Client: My target is an HTH hxlR-type domain-containing protein from Methanobacteriaceae, or possibly one domain of it.

Target sequence: MSNKKCPARQVETLIKVITKRWNLQILYDMFNGKRHFNEFKENKPDLLNKTLSRCLHELESNYLIIKKINSNDEKDTEYILTENGRLLNRVIYDLMVYSMEIDKNNEYFTEEYKKIMKKQAKITLNIE

Starting minibinder: DKKERKILKKILPNVKKQLKQAEKALKKVEKNDKGDGSEVETLRRIIFSLEIQISMLENILKQ

Predicted complex (target, then binder):
């Protein structure tokens, strides 16, 4: 039995993780400076606590974030991007752009809208 | 930027309405998803798109 993972399989697993419903949005929130459990729930009324906990555990298990427990107070628990997580900035950017493009007939996704959203995403994700 | 924010503030509620409509449609179709599933897949793509865009819009407009 093997202790090694094939590099291509690791990438496949990573792609599946970051494209799950809430995981991409949570990673984007962390690039925006959010760190606390309740911050990830802001403006996501359908995101249940149990679901968010599962999402954060999955991201941590894939080495994209770390849970930093600041002893004695659960309110001090922070979720922080790792260096591996930060390296995904351009992948996250392209997935966000892709999400605009797959809804081709959406009347609100004008060229002007897309230009604004791309500019703002580059700022958030620290892309030149 | 003030102009850009005005544009985005106008768009956000309409995209939220689109999301609610797509979610309602998905619930109806899922009761019949034993068929080919193409309507379910189309609606899931639309919902994925709208959820990502709403998240981006809210982060921008929150400042």
């Amino acid at each position: 039995m093997s202790n090694k993972k094939c590099p291509a399989r690791q990438v496949e697993t990573l792609i599946k993780v970051i494209t799950k419903r809430w995981n991409l949005q949570i990673l984007y929130d962390m690039f925006n400076g959010k760190r606390h459990f309740n911050e990830f729930k802001e403006n996501k009324p359908d995101l249940l606590n149990k679901t968010l906990s599962r999402c954060l555990h999955e991201l941590e298990s894939n080495y994209l974030i770390i849970k930093k427990i600041n002893s004695n107070d659960e309110k001090d628990t922070e979720y922080i991007l790792t260096e591996n997580g930060r390296l995904l900035n351009r992948v996250i950017y392209d997935l966000m752009v892709y999400s605009m493009e797959i809804d081709k007939n959406n009347e609100y996704f004008t060229e002007e809208y897309k230009k604004i959203m791309k500019k703002q995403a580059k700022i958030t994700l620290n892309i030149e | 930027d003030k102009k850009e924010r005005k544009i985005l503030k106008k768009i956000l509620p309409n995209v939220k309405k689109q999301l609610k409509q797509a979610e309602k449609a998905l619930k109806k179709v899922e009761k019949n998803d034993k068929g080919d599933g193409s309507e379910v897949e189309t609606l899931r793509r639309i919902i994925f798109s709208l959820e990502i865009q709403i998240s981006m819009l809210e982060n921008i407009l929150k400042q």

What is the site like?

Consultant: It is mostly helical, with a hydrophobic patch around target Met96, Met100, Tyr113 and Met117, bordered by polar residues such as Arg21, Asp29 and Asn106. The binder lays two helices across it. Structures and outcomes are all computed rather than measured, with each effect reflecting how a structure prediction model scores the interface.

Client: Round one changes the binder by Q18N, I52V and L57I. What happens?

Consultant: Predicted binding is weaker. On helix 1, Asn18 keeps the hydrogen bond to target Asn106 but loses Tyr108. On helix 2, Val52 trades target Leu24 and Ser99 for Tyr28, and Ile57 adds Tyr113. Their effects can't be separated, and the start remains the current lead.

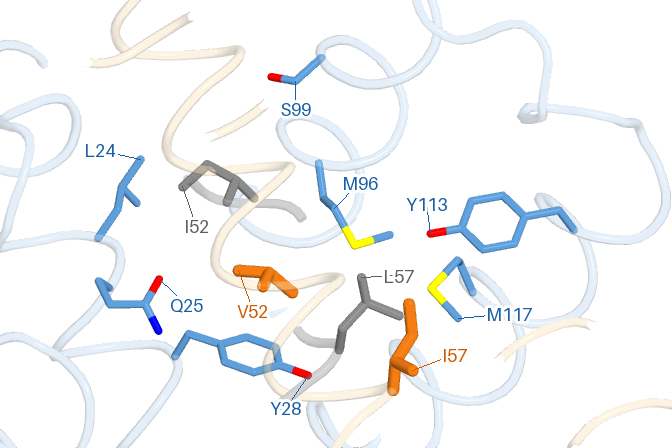
I52V and L57I, with old side chains gray and new ones orange, near target Tyr28, Met96 and Tyr113 in blue. These views use one predicted model apiece and draw its polar contacts as dashes; the discussion ignores those that don't recur across predictions.

Client: What about I11M, Q53L and L57V?

Consultant: They score far below the current lead. No reliable pose emerges, so the new contacts are unknown. Originally, binder Ile11 rests on target Tyr108 and Tyr113, while binder Gln53 makes hydrogen bonds to Ser99 and Tyr113 that a leucine side chain cannot form.

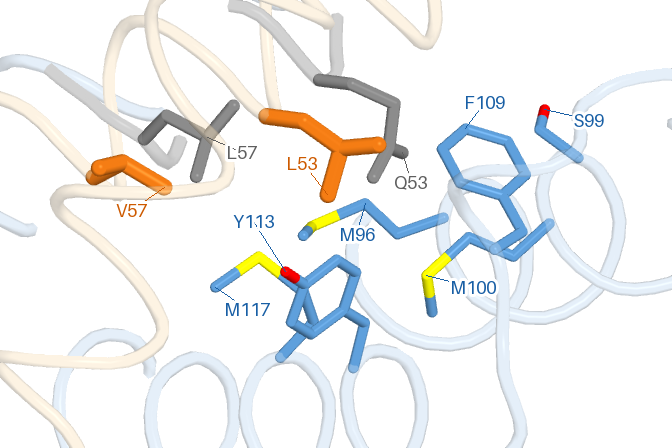
Q53L and L57V near target Ser99, Tyr113 and Met117.

Client: And L8A, E51L and Q53M?

Consultant: This is expected to be a much weaker binder. The pose shifts, and the small Ala8 on helix 1 gives up target Tyr113, Ile116 and Met117. Leu51 on helix 2 loses the salt bridge to target Arg21, while Met53 keeps packing but forfeits its hydrogen bonds. Any of these losses could contribute.

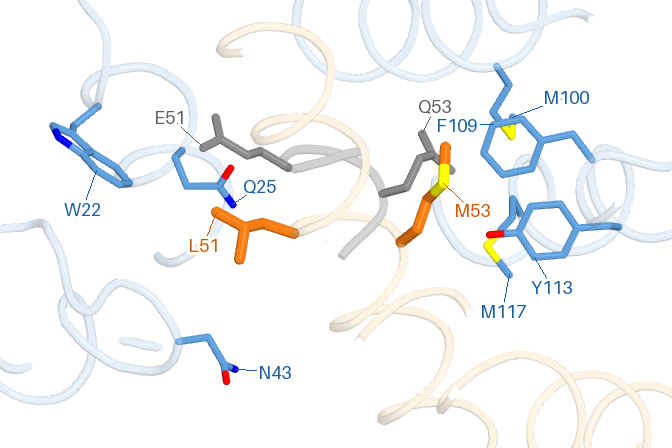
Q53M and E51L near target Gln25, Asn43 and Phe109.

Client: How do E51W, Q53F and L57V fare?

Consultant: Together they are predicted to be severely damaging. Bulky aromatics replace two polar side chains that engage target Arg21, Ser99 and Tyr113, but the binder's placement is too uncertain to show a cause.

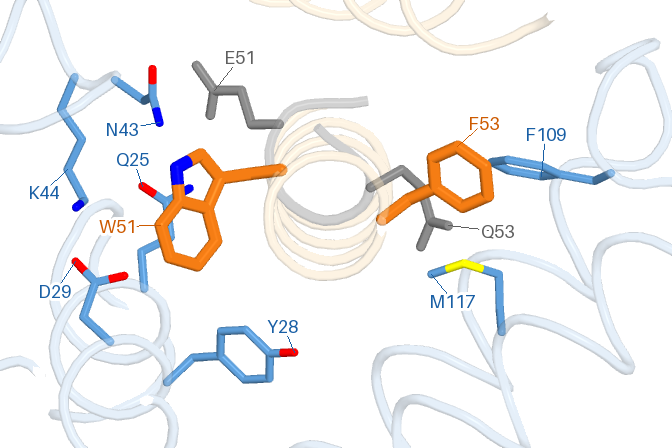
Q53F and E51W near target Gln25, Tyr28 and Phe109.

Client: Round five has F48L, S55N and L57I.

Consultant: These helix 2 substitutions are predicted to be tolerated. Position 48 moves from target Ser99 and Ile102 to Arg21, Asn55 exchanges contact with Gln25 for a hydrogen bond to Asp29, and Ile57 adds Tyr113. Gains and losses may cancel, and the current lead stays.

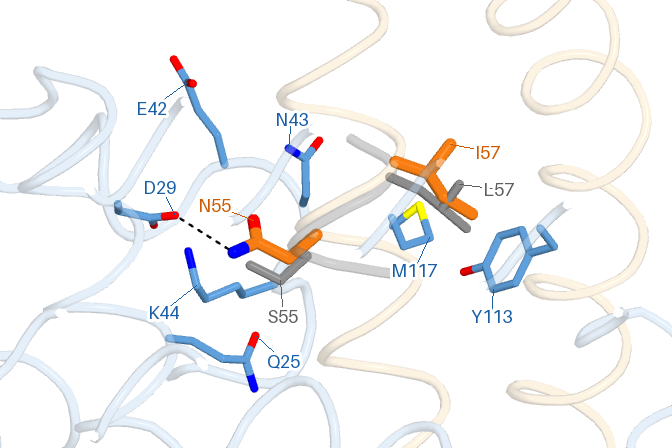
S55N and L57I near target Gln25, Asp29 and Tyr113.

Client: What do E4K, M56L and E58G do?

Consultant: They are predicted to be neutral and aren't kept. Lys4 on helix 1 loses the salt bridge to target Lys119. On helix 2, Gly58 leaves target Asn43, while Leu56 retains Tyr28 and Met117 but not Met96. Another hydrophobic side chain apparently serves at 56.

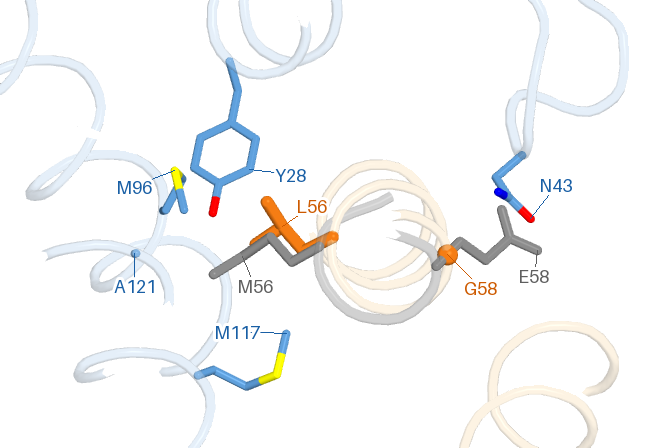
M56L and E58G near target Tyr28, Asn43 and Met117.

Client: And K3E, Q18K and L57I?

Consultant: Predicted binding is much weaker. Lys18 touches target Asn106 without the hydrogen bond, and binder Asn14 loses its bond to Tyr108. Position 3 has no stable contact either way, and L57I also appears in a tolerated set, so suspicion falls on Q18K, though it isn't isolated.

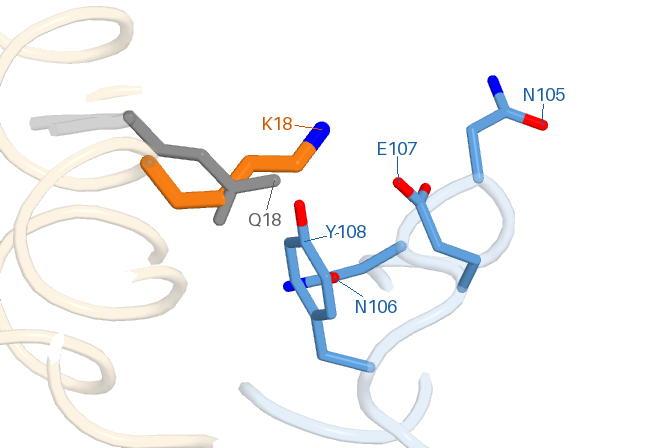
Q18K near target Asn106, Glu107 and Tyr108.

Client: What comes of N14A, L57I and K62H?

Consultant: They score level with the current lead, which stands. Ala14 still lies against target Tyr108, suggesting that the lost hydrogen bond is dispensable here. Near the end of helix 2, His62 swaps a salt bridge with target Glu42 for a hydrogen bond to Asn43.

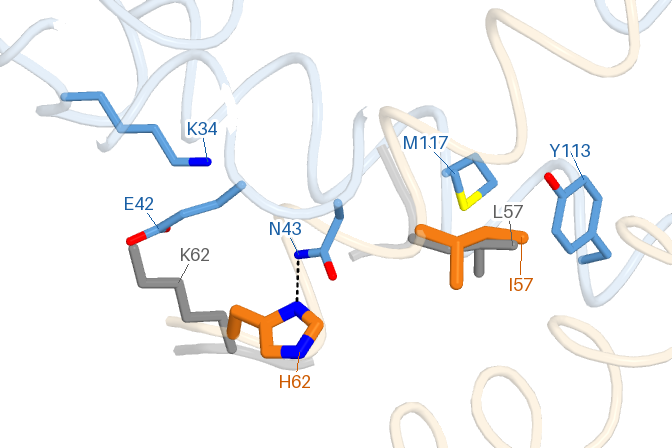
L57I and K62H near target Glu42, Asn43 and Tyr113.

Client: Round nine is R45K alone.

Consultant: It is predicted to be neutral and isn't adopted. Lysine preserves the charge on helix 2 but only grazes target Ile102, so arginine's packing there seems to add little.

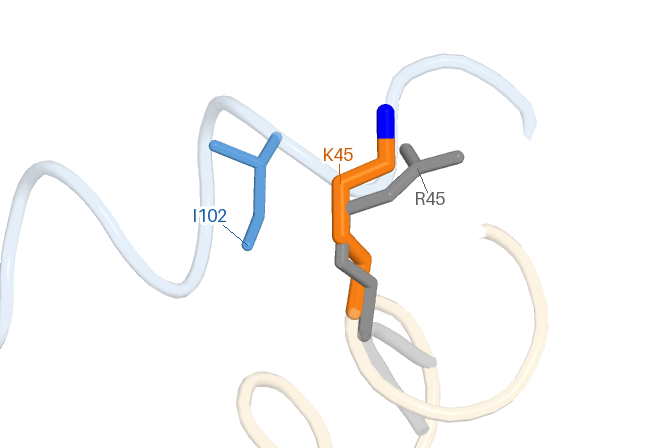
R45K beside target Ile102.

Client: How about E4D, L50V and I60M?

Consultant: That set scores below the current lead. Asp4 keeps the salt bridge to target Lys119. On helix 2, Met60 keeps target Met117 and Gln120, and Val50 loses just a faint touch on Phe109. These contacts don't explain the drop.

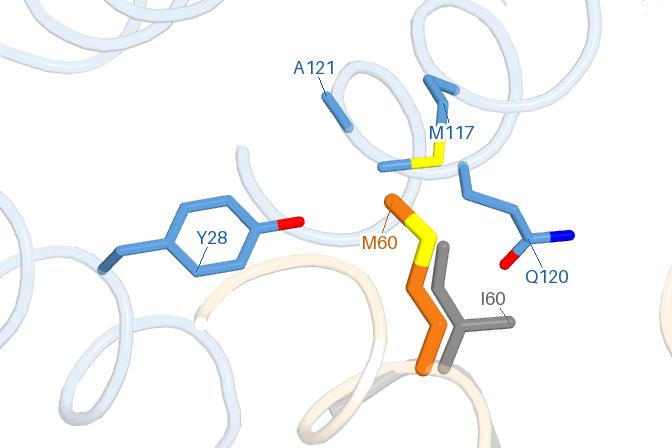
I60M near target Met117 and Gln120.

Client: And Q18S by itself?

Consultant: It is predicted to be strongly deleterious. Glutamine hydrogen-bonds to target Asn106 and leans on Tyr108, whereas serine holds neither. Reach and an amide probably both matter, since the shorter asparagine keeps only the bond and lysine loses it.

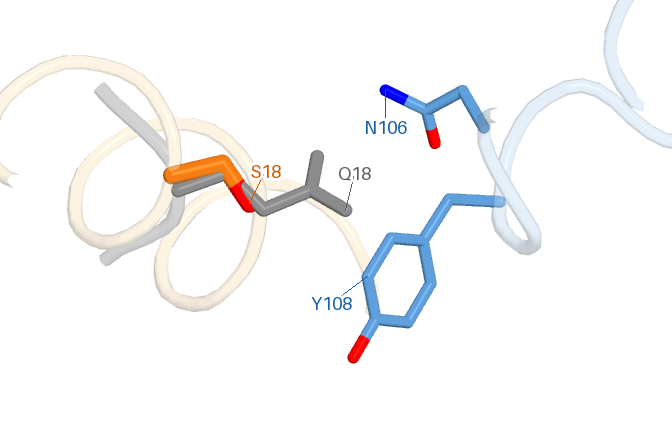
Q18S near target Asn106 and Tyr108.

Client: What does I52Q do?

Consultant: Predicted binding is about unchanged, so the start is still the current lead. Gln52 retains target Leu24 and Ser99 while losing Met96, suggesting that this position can accept some polarity.

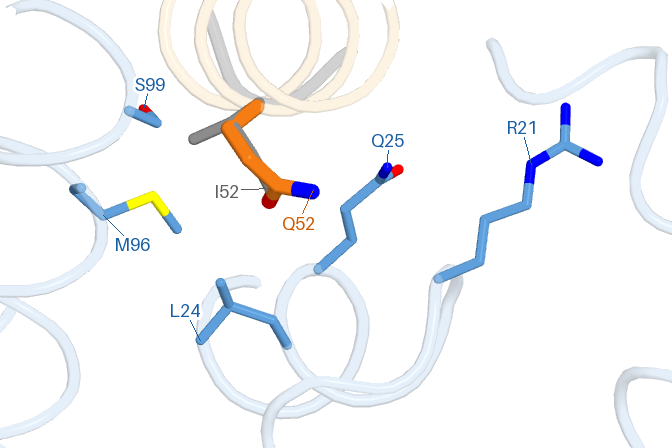
I52Q near target Leu24, Met96 and Ser99.

Client: Round thirteen is N59H.

Consultant: The variant is expected to be a weaker binder. Asn59, late in helix 2, hydrogen-bonds to target Asp29 and contacts Tyr28 and Asn32. Histidine engages only Asn32, and its new hydrogen bond there apparently fails to compensate.

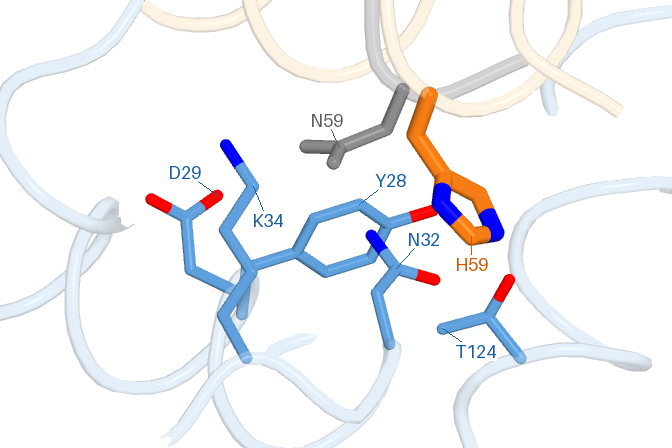
N59H near target Tyr28, Asp29 and Asn32.

Client: What about E51Y?

Consultant: It is predicted to be advantageous, and the variant becomes the current lead. Giving up the salt bridge to target Arg21, Tyr51 lies against Gln25, Asp29 and Lys44 and hydrogen-bonds to the latter two. A ring tipped with a hydroxyl plausibly suits this polar patch by packing and bonding at once. Leucine and tryptophan lack that hydroxyl, though their rounds include other substitutions.

The pose also shifts. Binder Leu26 and Arg44 reach target Arg21, and binder Lys27 pairs with Asp46, while the start of helix 1 loses some contacts.

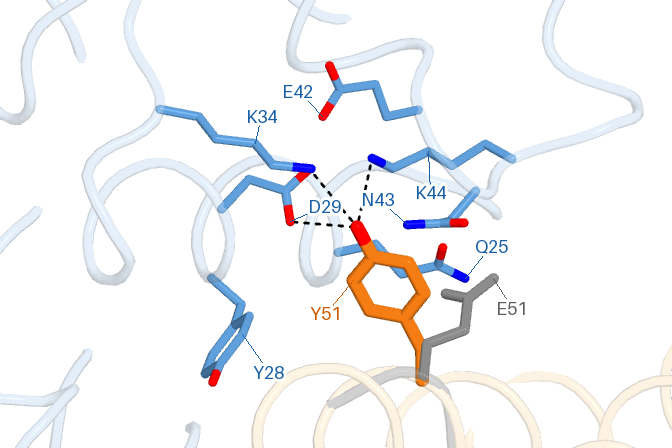
E51Y, with the old binder laid onto the new pose, near target Gln25, Asp29 and Lys44.

Client: And V15P, K27L and M56H?

Consultant: They score far below the current lead. Leu27 loses the salt bridge to target Asp46, and His56 leaves Met96 while bonding to Tyr28. Pro15 may also distort helix 1, since proline lacks a backbone hydrogen-bond donor. No single cause is isolated.

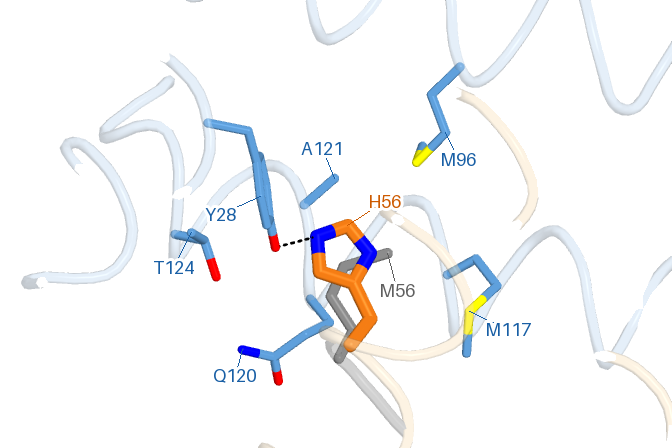
M56H near target Tyr28, Met96 and Met117.

Client: How do R44W, F48V and Q53M fare?

Consultant: They are predicted to be tolerated, without displacing the current lead. On helix 2, Trp44 spreads from target Arg21 onto Thr19, Leu24 and Leu95, while the smaller Val48 loses Gln25 and Ile92. Met53 adds target Met96 but drops the hydrogen bond to Tyr113. Extra packing may offset the losses.

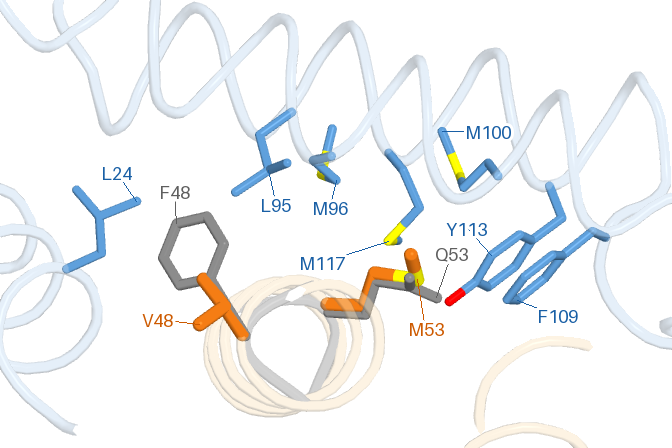
Q53M and F48V near target Leu24, Leu95 and Tyr113.

Client: Round seventeen has I7M, R44I and F48L.

Consultant: Predicted binding is stronger, and all three join Tyr51 in the current lead. Met7 on helix 1 settles against target Glu112, which isoleucine only brushes. Ile44 adds target Lys20 to Arg21, and Leu48 keeps Leu24, Gln25 and Leu95 but loses Ile92. Removing a positive charge beside two basic target residues may help, but Trp44 does that too in a neutral set, so the credit stays with the group.

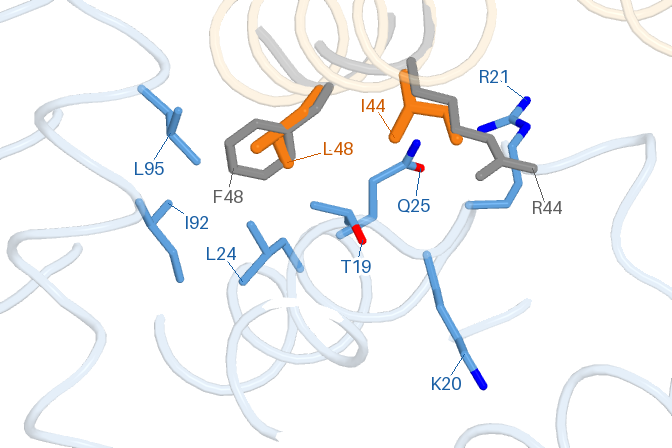
F48L and R44I near target Lys20, Arg21 and Leu95.

Client: What about V15L, Q53E and M56H?

Consultant: The combination is predicted to be highly deleterious. Leu15 gains target Tyr108 and Phe109, but the pose shifts and binder Lys27 loses Asp46. Glu53 hydrogen-bonds to target Ser99 and Tyr113, yet brings a charge beside Met100 and Phe109, and His56 again loses Met96. Burying these more polar groups may be costly.

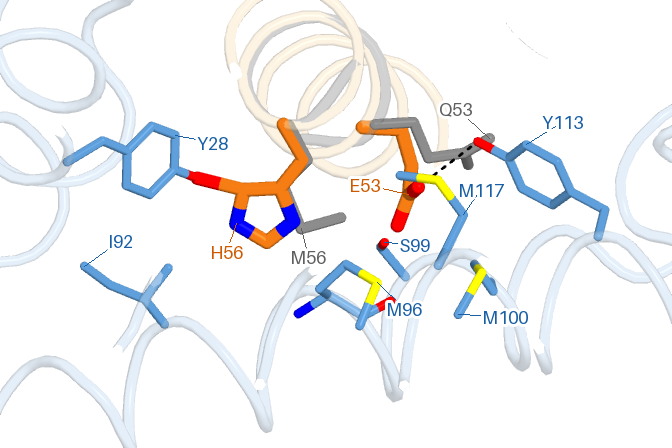
Q53E and M56H, with the old binder laid onto the new pose, near target Tyr28, Met100 and Tyr113.

Client: Which design is best overall?

Consultant: The one from round seventeen, carrying I7M, R44I, F48L and E51Y. It scores above the start, and its interface is confidently predicted.

Final sequence: DKKERKMLKKILPNVKKQLKQAEKALKKVEKNDKGDGSEVETLIRIILSLYIQISMLENILKQ

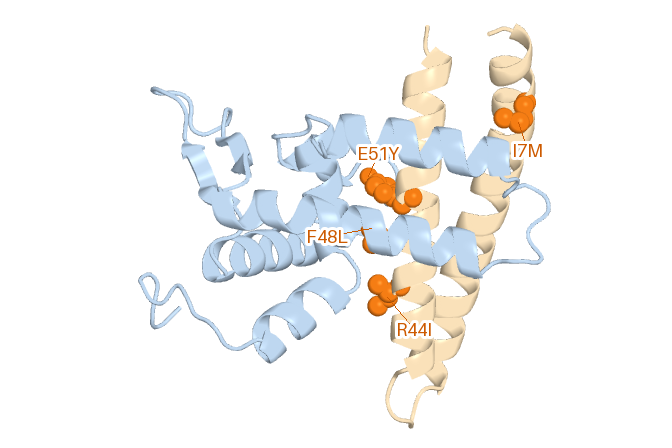
The whole final complex, with the target pale blue, the binder pale orange and side chains that differ from the start as orange spheres.

Client: So what does this target want from a binder?

Consultant: The predictions most clearly favor tyrosine at 51, bonding to target Asp29 and Lys44, and glutamine at 18, reaching target Asn106. They also prefer asparagine to histidine at 59. Single substitutions support each choice.

Less certainly, they favor hydrophobic side chains at binder positions 8, 56 and 57 against the patch around target Met96, Tyr113 and Met117. Position 53 appears to suit uncharged glutamine, with methionine tolerated in one setting. Binder Met7, Ile44 and Leu48 are favored together, and Lys27 supplies a salt bridge to target Asp46.

The predictions argue against shortening Gln18. On the evidence of combined substitutions only, they also disfavor lysine at 18, proline at 15, histidine at 56, and glutamate, leucine or phenylalanine at 53.